User: An arginine in a target loop meets this nanobody backbone to backbone. The target is a bacterial cupin type-1 domain-containing protein.

Target: MFLLTGLSVSGQSIKPDASGFITAEPEDMALGEDGVNQVVITGNPSKPGIYVLRVRFGPGRMSRPHFHDQDRFITVVKGTWWVSLGPGSEVFDPDKTVPVKEGSFVKHPAGGHHYDGAKDEAVIVQIMGMGPVKTTRINP

Starting nanobody: EVQLVESGGGLVQAGGSLRLSCAASGSDFRPDSMGWYRQAPGKQRVVVASITSGGSTNYSNSVKGRFTISRDNAKNTVYLQMNSLKPEDTAVYYCWLLDDTFTRYWGQGTQVTVSS

Modelled complex:
């Protein structure tokens, strides 16, 4: 069963209780196996306030060079996340990415150029940030 | 920004057909994949179908053999041909697009109602 959020009237797939507490186990945050999938745990990246997402990158899936206008804080939940280094992140080259192992923390600062994703094996990351966040493509 | 415009929803009798369309427009985006989800009244939103820019498709088991997803890459448009419709297919159908930075965009949804 897959939960999807991000529509104009759709809220979060995971809902707080009457007192505002959220508990979500891995089964409640199930992500699809193909492609790149995400679930919103709390908040909304398009609106003011803190948001938390879980994202699964399927094998071989890497984002192309881009940056965000707000800081993003990433925890590698499962697998190895392959991340571009700061200098040179304007040109997509998977061979120049470095492995970031399970349990690691990464900060992508506002305006910081990057690309990242999975190589041979899928990876799950959790992303926290302050919304609204806007993403800009880099066209070398 | 990317805007998604859905069309083709409506009321149809069981056994009938509908074709949904969703056109993406905007500046400075490059599509990676597109697809459809649906949300029935009181239910969670669930996968219907997806298609990559290369044409690889995926379908939920509940729609295999009855629904066909296709796309026109030149028009950034995805289609969902829905045949042999059942009352259980009644839902709001949401188009989505994932670009190559893995930013996901959503349409506002289109209602499909299948009467018995």

Reply: That is the target's R64, paired with the binder's D100, numbering sequentially along each chain rather than by an antibody scheme. All structures and binding outcomes here come from computation, not measurement.

User: What does D32N/D100L do to the starting design?

Reply: It brings a large predicted loss, with no reliable pose. Originally, D32 in CDR1 forms a salt bridge with target R61, and D100 in CDR3 with target R137. Removing both negative charges probably leaves those arginines without partners.

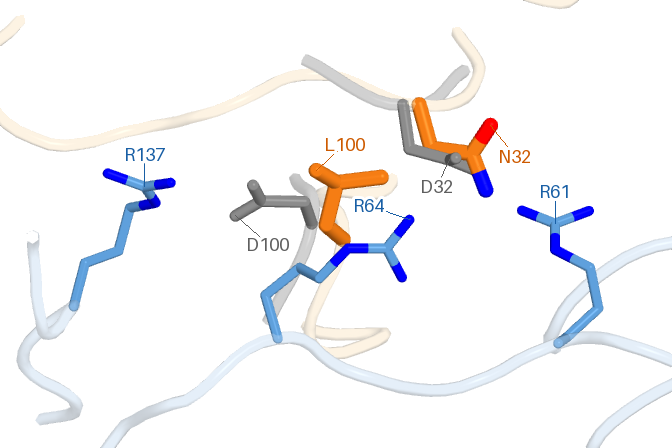
D32N/D100L overlaid on the earlier pose near target R61, R64 and R137, with old side chains gray, new ones orange and target residues blue. In every panel, a dashed line is a polar contact in that particular model; the text follows the consensus of the predictions, so the two can differ.

User: And N58T/T101V?

Reply: Predicted binding is about unchanged. The pose shifts, and CDR2 position 58 goes from grazing target D34 to packing against it. In CDR3, valine keeps threonine's contacts with target H66 and R137 and adds R64 and T135, so the hydroxyl seems dispensable.

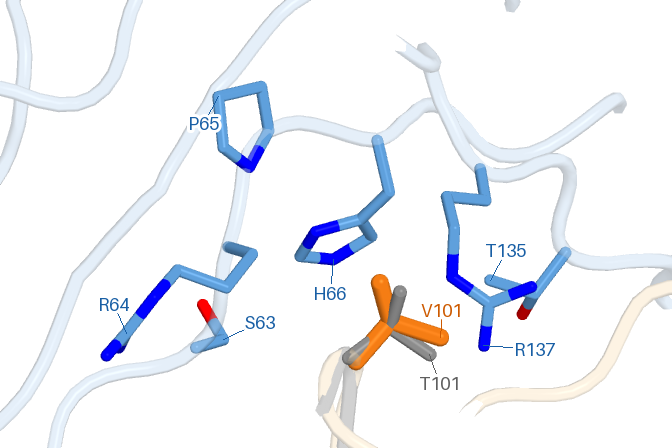
T101V near target R64, H66, T135 and R137.

User: How about R30F/F102D?

Reply: The calculation strongly disfavors it and finds no dependable pose. R30 in CDR1 only brushed target R137, whereas F102 in CDR3 lay against target V36, F57, R61, M62 and S63. A charge may be costly on that partly hydrophobic patch, though R30F could contribute.

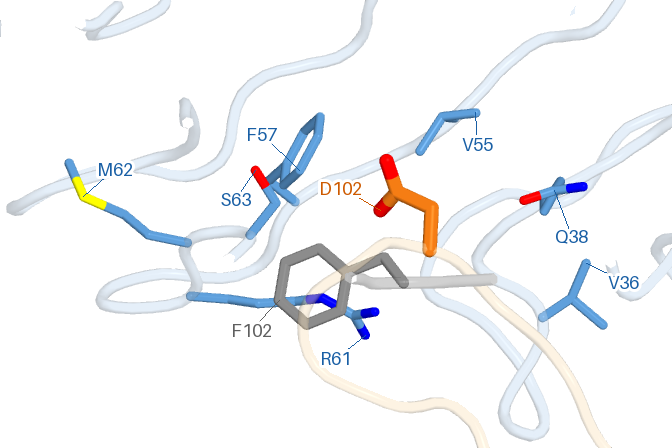
F102D near target V36, F57, R61, M62 and S63.

User: What happens with D32S/F102L?

Reply: This mutant is predicted to diminish binding. Serine gives up the salt bridge to target R61, and in a shifted pose the smaller leucine reaches only target V36 and F57. Either could be responsible.

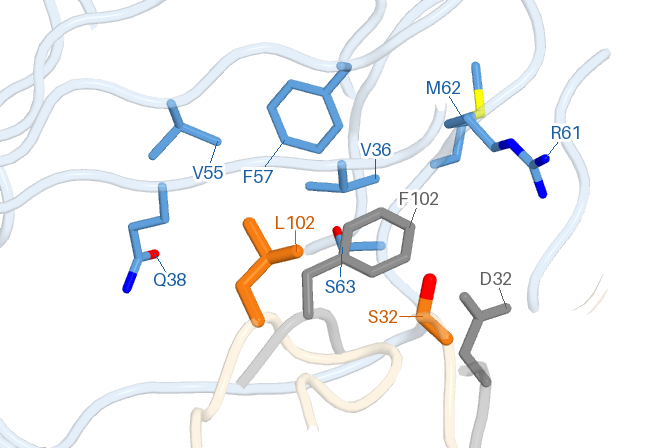
D32S/F102L near target V36, F57 and R61.

User: And D100T/F102L?

Reply: The predicted loss is large, leaving no trustworthy pose. Threonine cannot reproduce D100's salt bridge to target R137. Since the previous mutant also carried F102L yet still docked, losing D100 seems costlier than losing D32.

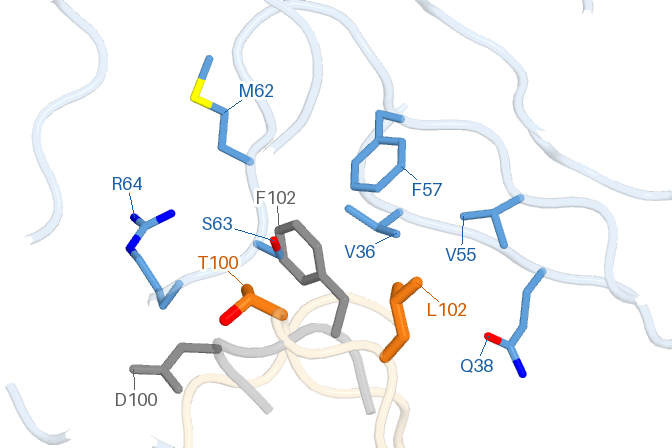
D100T/F102L near target V36, F57 and R64.

User: What about R30L/T101K?

Reply: It is predicted to destabilize the complex severely, and the pose is uncertain. Lysine puts a long, positive side chain where threonine touched target H66 and R137, plausibly repelling the arginine. R30's light touch on R137 is also at stake.

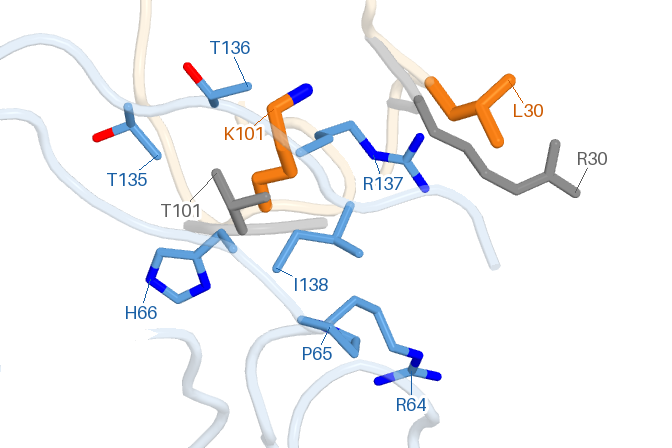
R30L/T101K overlaid on the earlier pose near target R64, H66 and R137.

User: How does T101V/T103E fare?

Reply: The calculation has no real preference, so the starting design remains the current lead. The pose moves, and valine again adds target R64 and T135. Its CDR3 neighbor E103 hydrogen-bonds to T135, which T103 hardly reached. These extra contacts bring no predicted advantage.

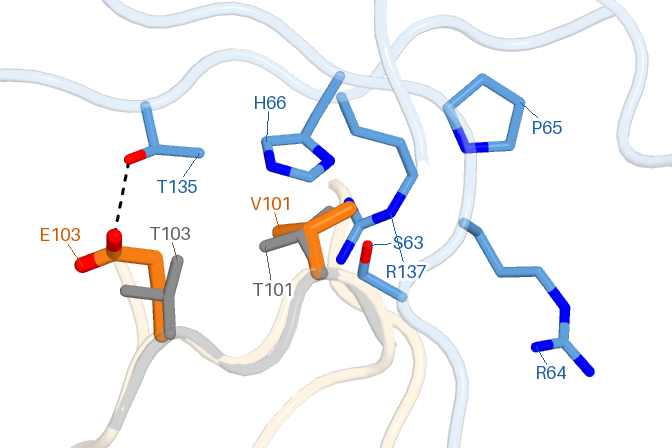
T101V near target R64, H66 and T135.

User: And T101V/R104L?

Reply: A predicted gain makes this the current lead. In CDR3, R104's hydrogen bond to the target's V36 backbone gives way to leucine packing on V36 and Q38, while V101 touches target R64, H66 and T135. The pose shifts, and the binder's framework Y37 now lies against target G35 and V36, bonding to that same backbone. Both earlier T101V mutants were neutral, which suggests R104L matters without isolating it.

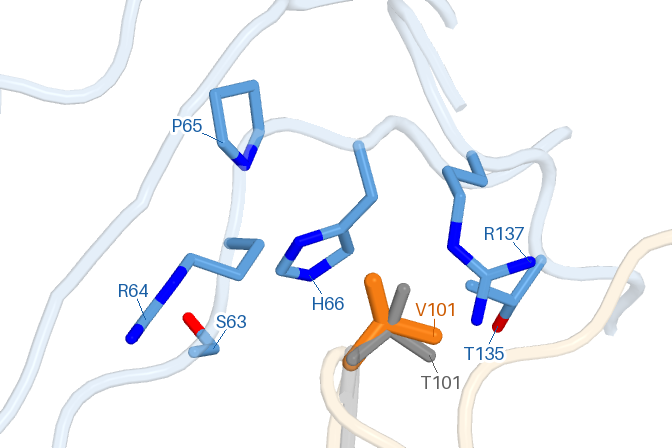
T101V among target R64, H66 and T135.

User: What does N58L/D100E do to that lead?

Reply: It is predicted to diminish binding sharply, with no credible pose. Glutamate keeps the charge but is longer, perhaps too long to pair with target R137 while the backbone holds R64. Leucine also replaces a polar neighbor of target D34, so the cause is ambiguous.

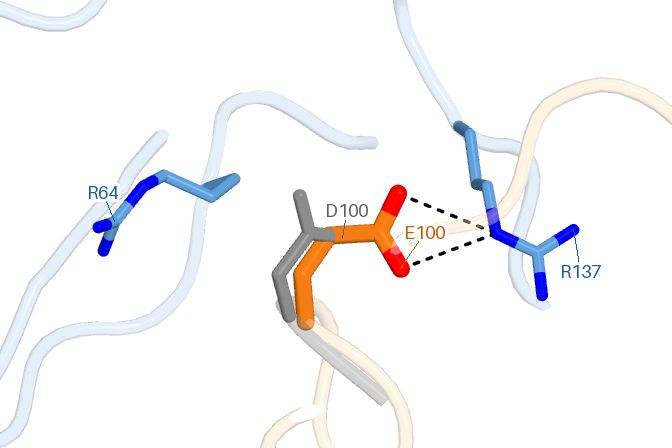
D100E near target R64 and R137.

User: And N58T/F102N?

Reply: Predicted binding stays level, so neither change is kept. T58 packs against target D34 as N58 did. N102 retains phenylalanine's contact with target F57 and backbone bond to Q38, trading S63 for a hydrogen bond to R61. As the pose shifts, the binder's D99 also bonds to R61. Apparently position 102 needs no ring.

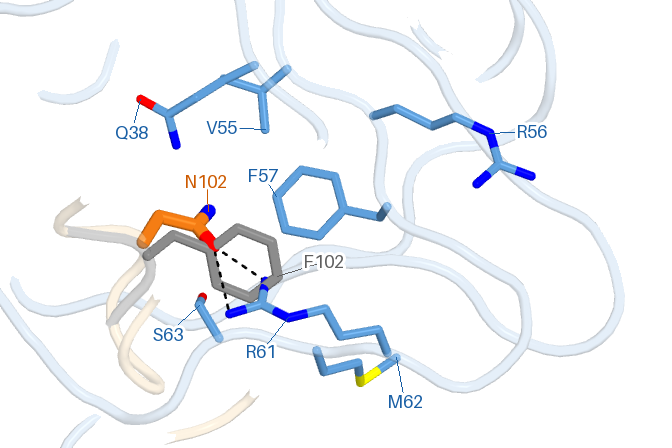
F102N near target Q38, F57 and R61.

User: What about W96M/L104Y?

Reply: The calculation disfavors it. W96, at the base of CDR3, covered target G35 and V36, but methionine makes no lasting contact. Y104 packs and bonds at target Q38 but leaves V36. The pose shifts, and although the binder's L98 and F102 reach V36, its Y37 loses hold of G35 and V36, which may explain the result.

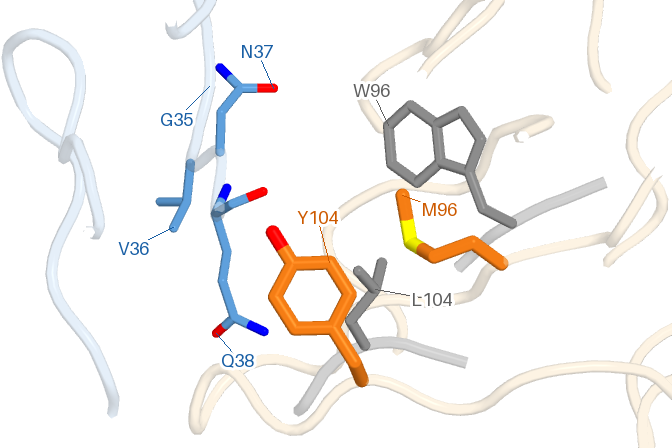
W96M/L104Y near target G35, V36 and Q38.

User: And P31V/F102N?

Reply: This pair is predicted to stabilize the complex and becomes the current lead. N102 keeps the contacts with target Q38 and F57, drops S63 and adds a hydrogen bond to target N37. The binder's N58 gains one to target D34. Neither residue at CDR1 position 31 steadily touches the target. F102N was neutral alongside N58T, so keeping N58 may matter, or P31V may act indirectly.

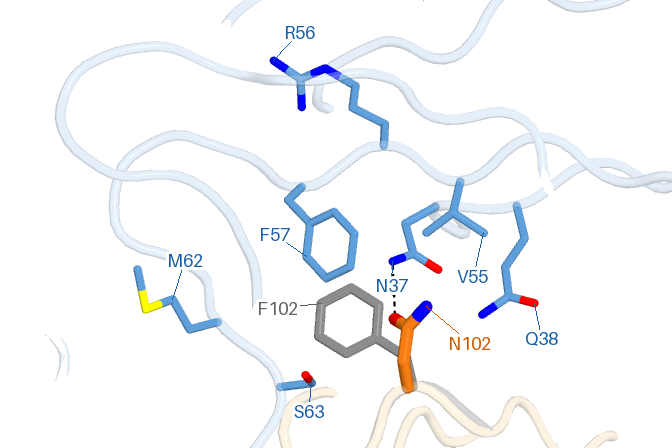
F102N near target N37, Q38 and F57.

User: How about D28Q/V101F?

Reply: A large predicted loss follows. In CDR1, D28's hydrogen bond to target N139 becomes a faint contact with R137. F101 touches the same target residues as valine, but its bulk may drive the accompanying pose shift. Binder residues gather around target R61, while Y37 and N58 lose their hydrogen bonds to target V36 and D34.

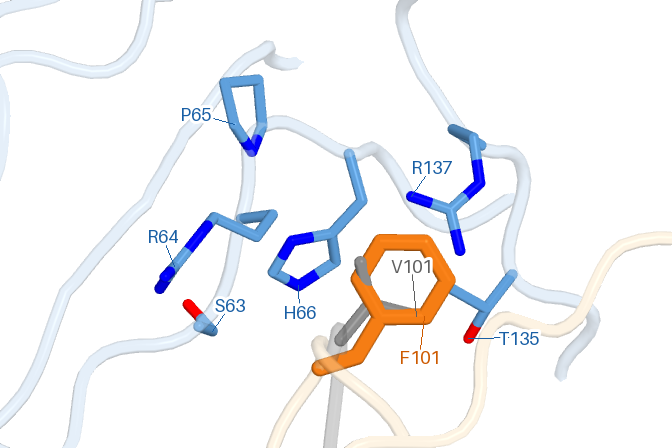
V101F near target R64, H66, T135 and R137.

User: And R30W/L104F?

Reply: It is heavily disfavored by the calculation, with no convincing pose. Tryptophan removes R30's like-charge pairing with target R137 but adds bulk, and phenylalanine may crowd target V36 and Q38, where leucine fitted. Their effects cannot be separated.

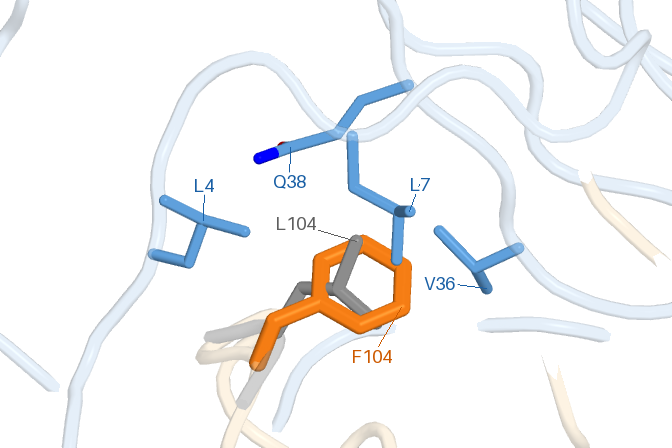
L104F near target V36 and Q38.

User: What about N102F/L104R?

Reply: Restoring these starting residues is predicted to diminish binding. F102 spreads across target V36, F57 and R61 through S63, but lacks the bonds to N37 and Q38. In the shifted pose, R104 again bonds to the target's V36 backbone and the binder's Y37 loses its contacts there, suggesting that the two compete.

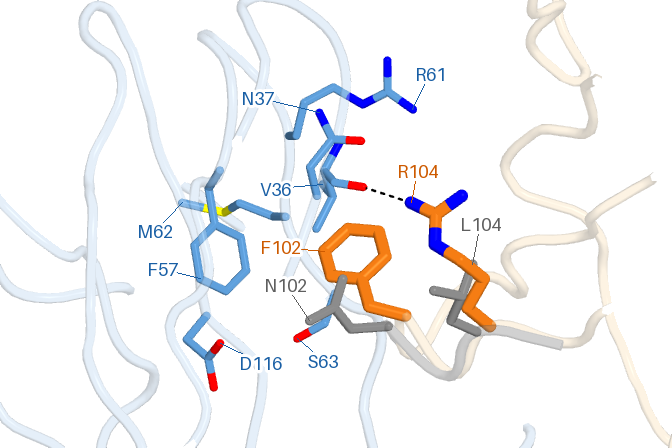
N102F/L104R near target V36, N37, F57 and R61.

User: Which design comes out best?

Reply: The one carrying P31V/T101V/F102N/R104L, a large predicted gain over the start, with a moderately confident modelled interface.

Final nanobody: EVQLVESGGGLVQAGGSLRLSCAASGSDFRVDSMGWYRQAPGKQRVVVASITSGGSTNYSNSVKGRFTISRDNAKNTVYLQMNSLKPEDTAVYYCWLLDDVNTLYWGQGTQVTVSS

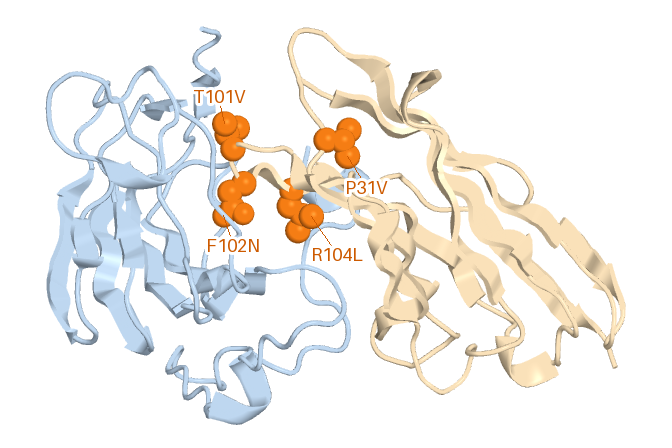
The final complex, with target pale blue, binder pale orange and changed side chains as orange spheres.

User: So what does this target want from a binder?

Reply: The predictions favor aspartates at binder positions 100 and 32 facing target R137 and R61, with D100's backbone paired to R64, and D28 bonding to target N139. Position 101 suits a small, branched side chain beside target H66. Along target D34 through Q38, they favor packing from L104, W96 and Y37, with hydrogen bonds from Y37, N58 and N102.

Because changes came in pairs, the warnings are tentative. The predictions argue against replacing D100, even with glutamate, and against lysine or phenylalanine at 101, aspartate or leucine at 102, arginine or aromatics at 104, and hydrophobic replacements for R30.